Researcher: How does a nanobody grip a largely helical surface where acids, bases and amides sit among hydrophobic side chains? The target is a Gnk2-homologous domain of Arabidopsis thaliana cysteine-rich receptor-like protein kinase 19.

Target: TDGGMFMQSARNPLSVKQDQFRDLVLTPMNLAAVEAARSFKKWAVRKIDLNASQSLYGMVRCTPDLREQDCLDCLKIGINQVTYDKIGGRILLPSCASRYDNYAF

Starting nanobody: EVQLVESGGGLVQPGRSLTLSCAASGFTVDFYQVGWYRQAPGKQRELVAAIIASLITYADSVKGRFTISRDNAKNSIYLQMNSLRPEDTALYYCARSYNGFGRKRYVWGQGTQVTVSS

Predicted starting complex, target first:
């Protein structure tokens, strides 16, 4: 498992492989998208456990006026456009946003 | 483990139709960008069609003839290919894509051959 590559960023190095990192972030971000789309506030957060000692924090949100399916569609598109080349990333679309970072925000 | 398995390729005459299927496992197709790509002999692999949420993209060469669809209950995507031409002959791949490390990344299936000839 330690044959993986550290992803370096201005913030913190990662100890997981690139393809594992993508899946570790995408799955909880997709779950957050479903939760946000169903909620009145149209946002949701997730703690993302990369391993026993490293965590990321994700947030997704839609403008409050979006219907559930429109919010979910926007978030699916955005989450799939985030560049996973750093320990944090964000995408801003006209009606929704998604972000992850290595600190709670 | 993420896997994509294509089927439905074959030999068909010009002007006929063919439906390709791609069964996915290890992920839910509804939440990821997935699509069809093709590679003719001696050419680079090119996008045919992709779908993410309600957004569908087609290559110009197939617009109006090909239709991508997604069936979430079967965790599958399909490519309906109508009015087939000899230049559609290629190995067709199903793929999941994402952006990573400054470039687009893919998980590929094994491919299914489509041959259009008289």
């Amino acid at each position: 498992t330690d044959g993986g590559m550290f992803m370096q960023s201005a913030r913190n190095p990662l100890s997981v492989k690139q393809d594992q990192f993508r899946d570790l972030v995408l799955t909880p971000m997709n779950l957050a998208a479903v939760e946000a789309a169903r909620s009145f506030k149209k946002w949701a957060v997730r703690k993302i456990d990369l391993n026993a000692s490293q965590s990321l924090y994700g947030m997704v949100r839609c403008t409050p006026d979006l219907r559930e399916q429109d919010c979910l569609d926007c978030l699916k598109i955005g989450i799939n456009q985030v560049t996973y080349d750093k320990i944090g990333g964000r995408i801003l679309l006209p009606s929704c946003a998604s972000r992850y970072d290595n600190y709670a925000f | 483990e993420v896997q994509l398995v294509e089927s439905g390729g074959g030999l068909v005459q010009p002007g006929r139709s063919l439906t390709l299927s791609c069964a996915a496992s290890g992920f839910t197709v509804d939440f990821y960008q997935v699509g069809w790509y093709r590679q003719a002999p001696g050419k680079q692999r090119e996008l045919v069609a992709a779908i993410i949420a309600s957004l569908i993209t087609y290559a110009d060469s197939v617009k109006g003839r090909f239709t991508i669809s997604r069936d979430n209950a079967k965790n599958s995507i399909y490519l309906q290919m109508n009015s087939l031409r000899p230049e559609d002959t290629a190995l067709y791949y199903c793929a999941r894509s994402y952006n990573g490390f400054g470039r687009k990344r893919y998980v590929w299936g094994q491919g299914t051959q489509v041959t259009v000839s008289s």

Modeller: Every structure and outcome here is computed, not measured. Numbering runs sequentially along each chain, without an antibody scheme.

Researcher: Does Y32H, in CDR1, make the binder stickier?

Modeller: No, it is predicted to be about equally sticky, so the start remains our baseline, the best design so far. Tyr32 rests against target Leu26 and hydrogen-bonds to Asn30, while the smaller histidine only grazes them. Elsewhere, binder Ser54 gains a hydrogen bond to target Asp73, perhaps compensating, although binder Arg105 loses one to target Gln18.

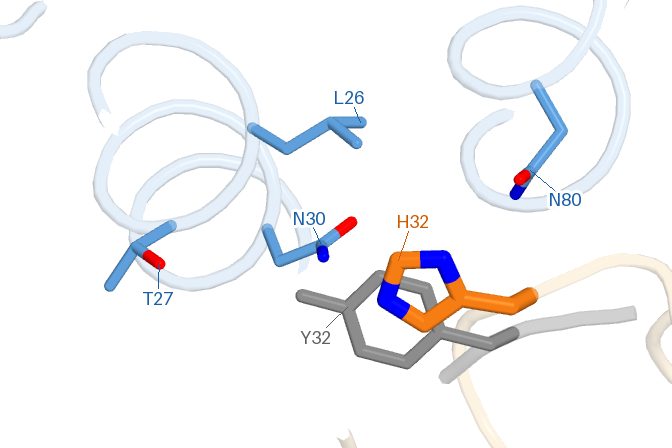
Y32H, with the old side chain gray, the new one orange, and target Leu26, Thr27, Asn30 and Asn80 blue. Here and below, any dashes link polar atoms that lie close in one sampled model; some don't hold up in repeat predictions, and the text doesn't count them.

Researcher: What does F31W, next door, do to binding?

Modeller: Predicted binding is essentially unchanged, and Phe31 stays. Tryptophan preserves its packing against target Asn30, Val34 and Lys76 and its backbone hydrogen bond to Asn80. The larger ring also reaches target Leu72, without evident benefit.

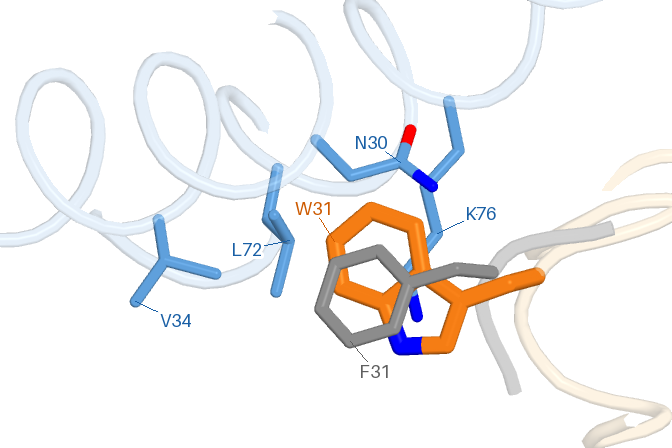
F31W with target Asn30, Val34, Leu72 and Lys76.

Researcher: Where does Y98K, in CDR3, land relative to the baseline?

Modeller: Far below it in the predictions. Tyr98 lies against target Arg22 and hydrogen-bonds to it. The variant has no reliable bound arrangement, plausibly because it removes the ring and brings two positive charges together.

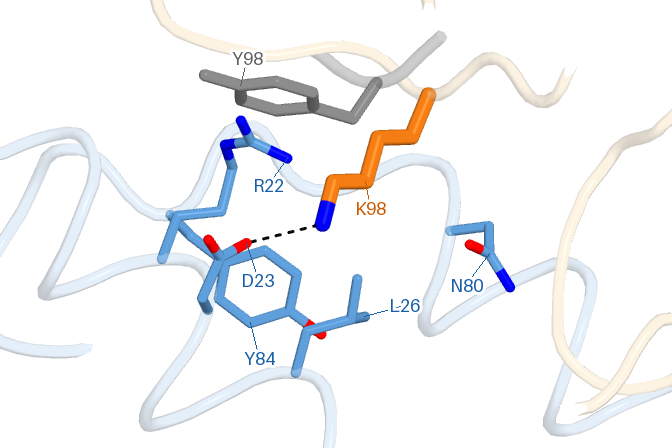
Y98K with target Arg22, Asp23, Leu26, Asn80 and Tyr84.

Researcher: Does F31Y give better affinity than the baseline?

Modeller: Yes, predicted affinity improves, and this becomes the baseline. With the added hydroxyl, the ring leaves target Val34 and Lys76 to lie against polar Thr27 and Asn30, keeping its backbone bond to Asn80. The whole binder shifts: its Ser54 now touches target Gln69 and hydrogen-bonds to Asp73, while its Ala53 and Phe101 give up some earlier contacts. The gain may owe as much to this reseating as to the hydroxyl's immediate surroundings.

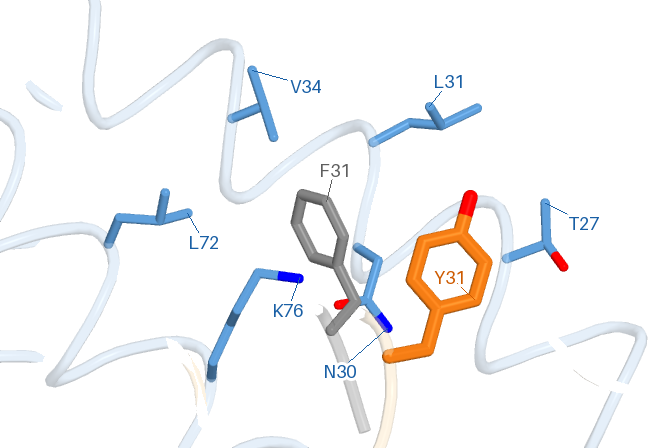
F31Y with target Thr27, Asn30, Leu31, Val34, Leu72 and Lys76.

Researcher: With Tyr31 in place, does D30F in CDR1 make it stickier?

Modeller: No, it is modelled as much less sticky. Asp30 holds target Lys76 through a salt bridge and a backbone hydrogen bond. Phenylalanine cannot pair with that charge, which may be why no convincing complex emerges.

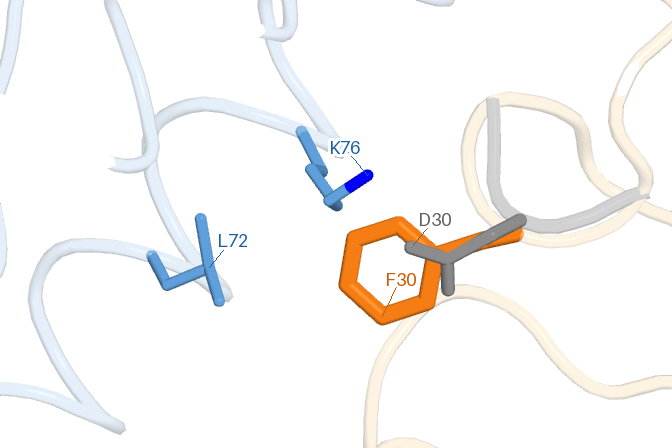
D30F laid onto the earlier design's pose, with target Leu72 and Lys76.

Researcher: What consequence does D30Y have?

Modeller: Predicted binding becomes far weaker, again with an uncertain placement. Tyrosine can hydrogen-bond, but apparently that cannot replace a compact carboxylate beside target Lys76.

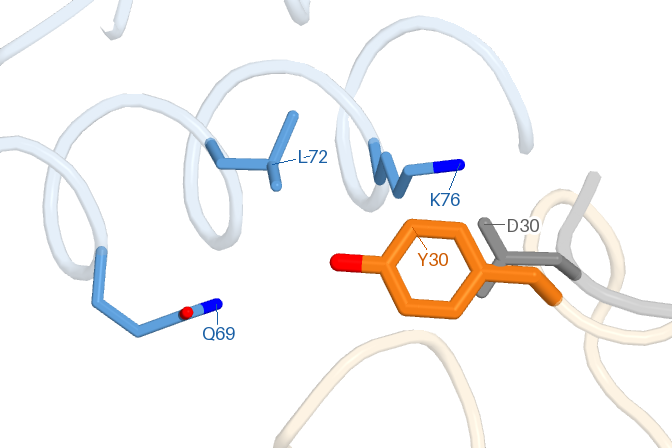
D30Y laid onto the earlier design's pose, with target Gln69, Leu72 and Lys76.

Researcher: Where does Y32R land?

Modeller: Far below the baseline, as computed. In the shifted binder, Tyr32 hydrogen-bonds to target Asp23 and covers Leu26. Arginine could in principle pair with that acid, yet no dependable complex results, suggesting that the ring's shape matters.

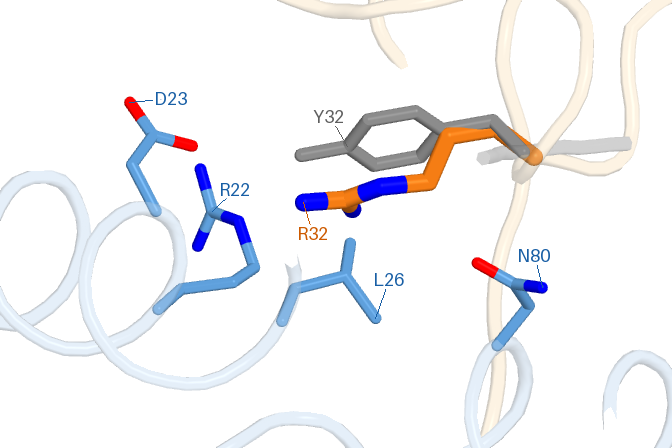
Y32R with target Arg22, Asp23, Leu26 and Asn80.

Researcher: Does Y32P improve affinity?

Modeller: No, expected affinity is much poorer, and the binder's position is unresolved. Proline lacks both the hydroxyl for target Asp23 and the aromatic face for Leu26, and it may distort CDR1.

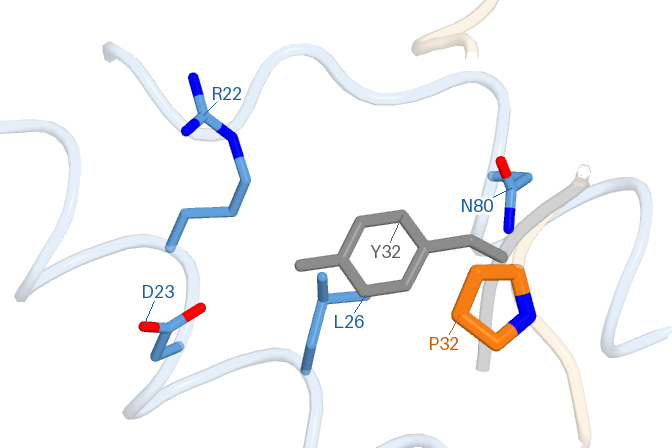
Y32P laid onto the earlier design's pose, with target Arg22, Asp23, Leu26 and Asn80.

Researcher: Is the binder stickier with A53R, in CDR2?

Modeller: No, it is predicted to be far less sticky. Ala53 tucks against target Asp73 and Lys76. Arginine probably needs too much room and could repel the lysine, though the variant's geometry is too uncertain to tell.

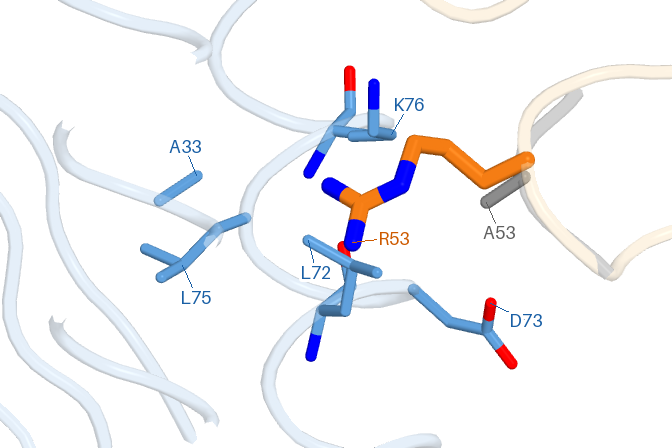
A53R laid onto the earlier design's pose, with target Ala33, Leu72, Asp73, Leu75 and Lys76.

Researcher: How does N99L, in CDR3, affect binding?

Modeller: Modelled binding hardly changes, so Asn99 stays. It only brushes target Asn80 and Gln81, whereas leucine settles against Gln81. However, binder Phe101 loses its backbone bond to target Gln81 and its contact with Val82, so the effects may cancel.

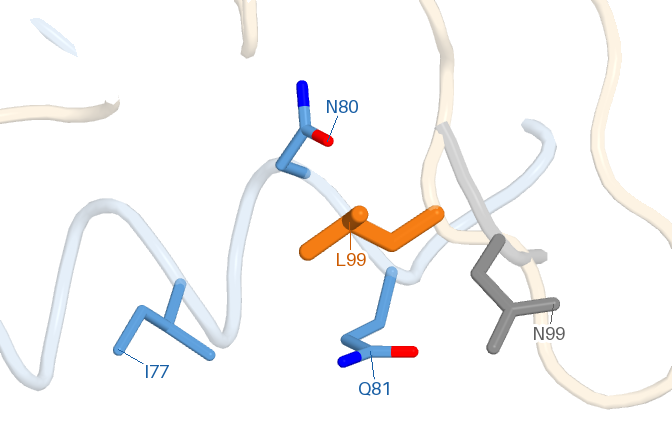
N99L with target Ile77, Asn80 and Gln81.

Researcher: Where does Y32H land now that the baseline carries Tyr31?

Modeller: Below it in the predictions. Histidine gives up the hydrogen bond to target Asp23 and only skims Leu26, while binder Phe101 loses contacts with target Phe6 and Gln81. This substitution is neutral in the starting design, so its cost seems to depend on how the binder sits.

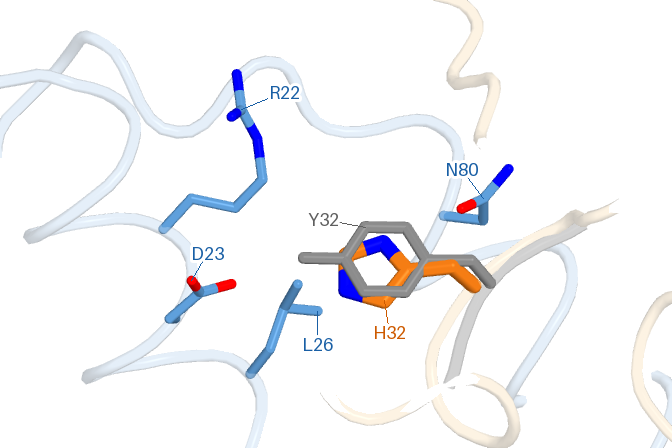
Y32H with target Arg22, Asp23, Leu26 and Asn80.

Researcher: Does I52P, in CDR2, give better affinity?

Modeller: No, computed affinity is far poorer, with no trustworthy bound structure. Ile52 presses against target Ile77 and Asn80. Proline likely sacrifices that reach while constraining the backbone.

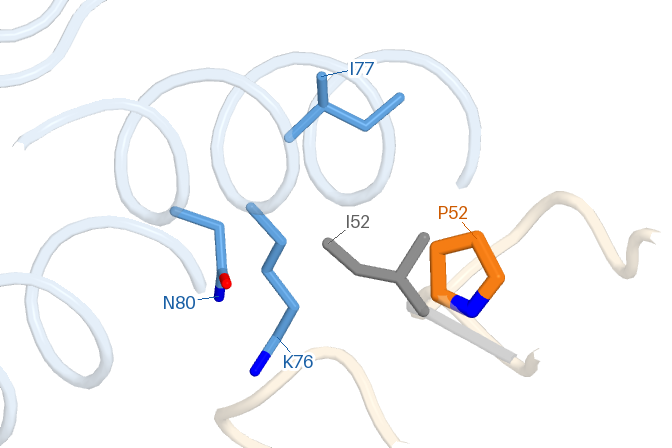
I52P laid onto the earlier design's pose, with target Lys76, Ile77 and Asn80.

Researcher: Does S97L, in CDR3, make it stickier?

Modeller: No, it is expected to be about equally sticky, and Ser97 stays. Both side chains make only glancing contact with target Asn80, so the added hydrophobic bulk appears to go unused.

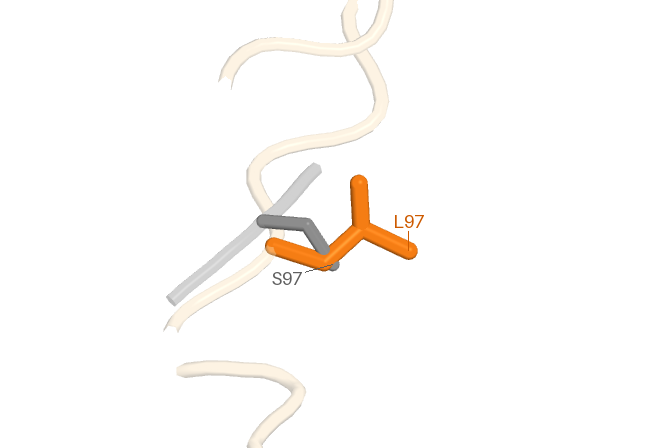
S97L, with no target residue close enough to be drawn.

Researcher: What does I52T do to binding?

Modeller: Predicted binding becomes much weaker, and the binder cannot be placed reliably. Threonine keeps isoleucine's branching but is shorter and polar. Taken with proline, this suggests that target Ile77 needs a substantial hydrophobic partner.

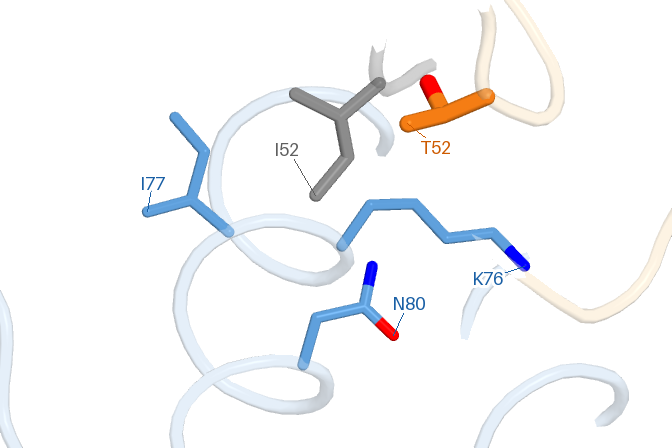
I52T with target Lys76, Ile77 and Asn80.

Researcher: Where does Y98D stand against the baseline?

Modeller: Below it, as modelled. Aspartate forms a salt bridge with target Arg22 but forfeits tyrosine's packing against Arg22 and Asn80, and binder Phe101 slips off target Val82. A complementary charge seemingly cannot make up for the ring.

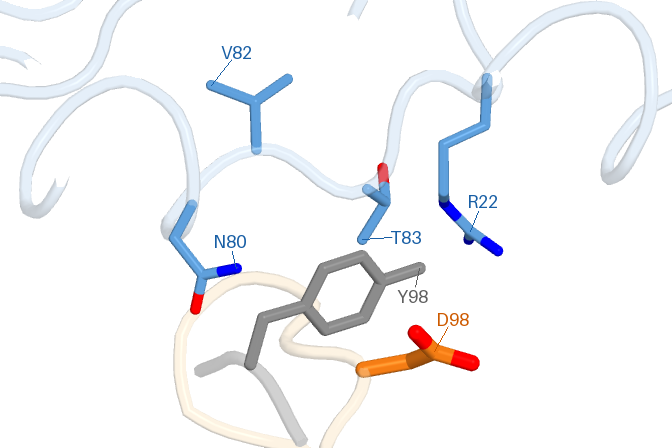
Y98D with target Arg22, Asn80, Val82 and Thr83.

Researcher: Does F101I, in CDR3, improve affinity?

Modeller: Yes, predicted affinity is better, and Ile101 joins Tyr31 in the baseline. Phe101 touches target Phe6, Gln8 and Val82 and shares a backbone hydrogen bond with Gln81. Isoleucine instead rests against target Asp85, while binder Asn99 gains a hydrogen bond to the backbone of target Gln81. A smaller side chain may let the loop settle better, but the contacts alone do not explain the gain.

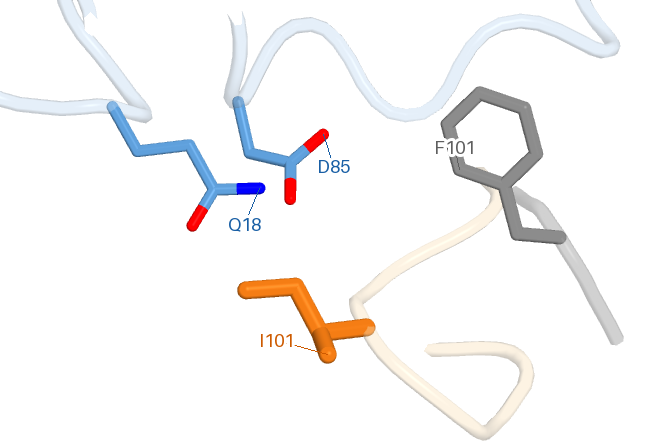
F101I, with the old binder laid onto the new pose, beside target Gln18 and Asp85.

Researcher: Does S54K, in CDR2, make that binder stickier?

Modeller: No, far less sticky by prediction, with no credible docking. Ser54 touches target Gln69 and hydrogen-bonds to Asp73 through both backbone and hydroxyl. Lysine has a suitable charge but is probably too long for that close fit.

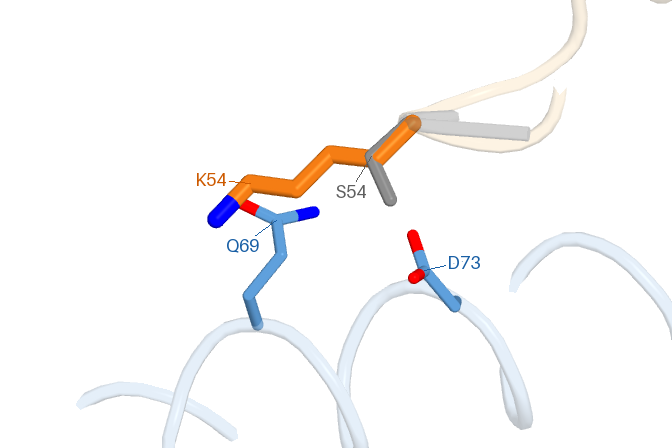
S54K laid onto the earlier design's pose, with target Gln69 and Asp73.

Researcher: What consequence does Y98Q have?

Modeller: Computed binding weakens. Glutamine trades the ring's packing against target Arg22 for a hydrogen bond to the backbone of Val82. Binder Gln33 gains a backbone bond to target Asn80, but binder Tyr31, Tyr32 and Asn99 lose their bonds to target Asn80, Asp23 and Gln81, respectively. Tyr98 may therefore help seat both CDR1 and CDR3.

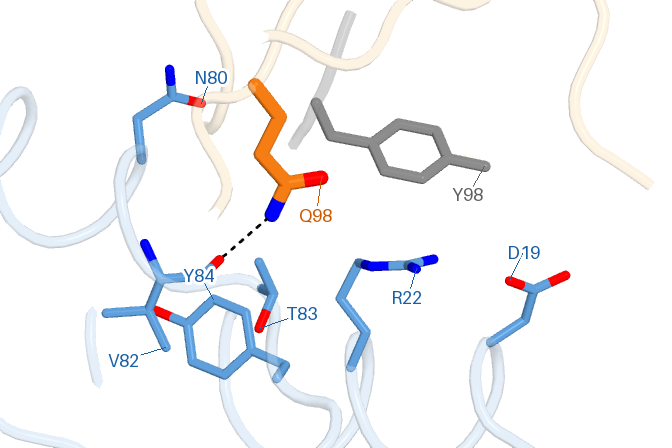
Y98Q with target Asp19, Arg22, Asn80, Val82, Thr83 and Tyr84.

Researcher: Which design comes out best overall?

Modeller: The one carrying F31Y and F101I. It is predicted to bind far better than the start, though confidence in its interface is moderate.

Final nanobody: EVQLVESGGGLVQPGRSLTLSCAASGFTVDYYQVGWYRQAPGKQRELVAAIIASLITYADSVKGRFTISRDNAKNSIYLQMNSLRPEDTALYYCARSYNGIGRKRYVWGQGTQVTVSS

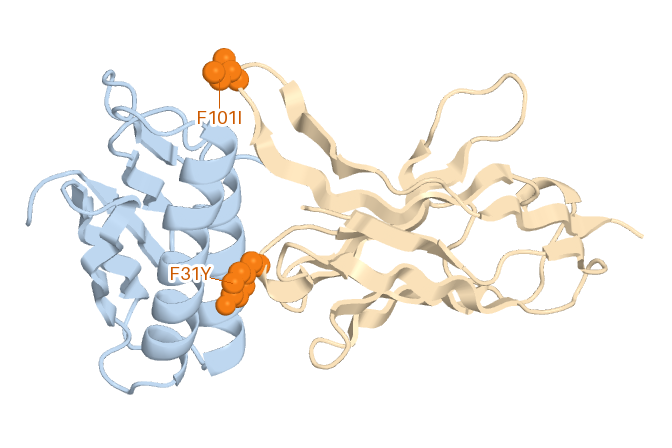
The whole final complex, target pale blue and binder pale orange, with the side chains changed by F31Y and F101I as orange spheres.

Researcher: So what does this target want from a binder?

Modeller: In CDR1, the predictions favor Asp30 to pair with target Lys76, Tyr31 against target Thr27 and Asn30, and Tyr32 to span target Asp23 and Leu26. In CDR2, they favor hydrophobic Ile52 against target Ile77, then small Ala53 and hydrogen-bonding Ser54 beside target Asp73. In CDR3, they prefer the Tyr98 ring on target Arg22 and isoleucine over phenylalanine at 101, while leucine at 97 or 99 adds nothing.

They disfavor aromatics at binder position 30, proline or threonine at 52, long basic side chains at 53 and 54, and giving up tyrosine at 32 or 98. On this surface, a matching charge appears to be a poor exchange for a side chain that fits.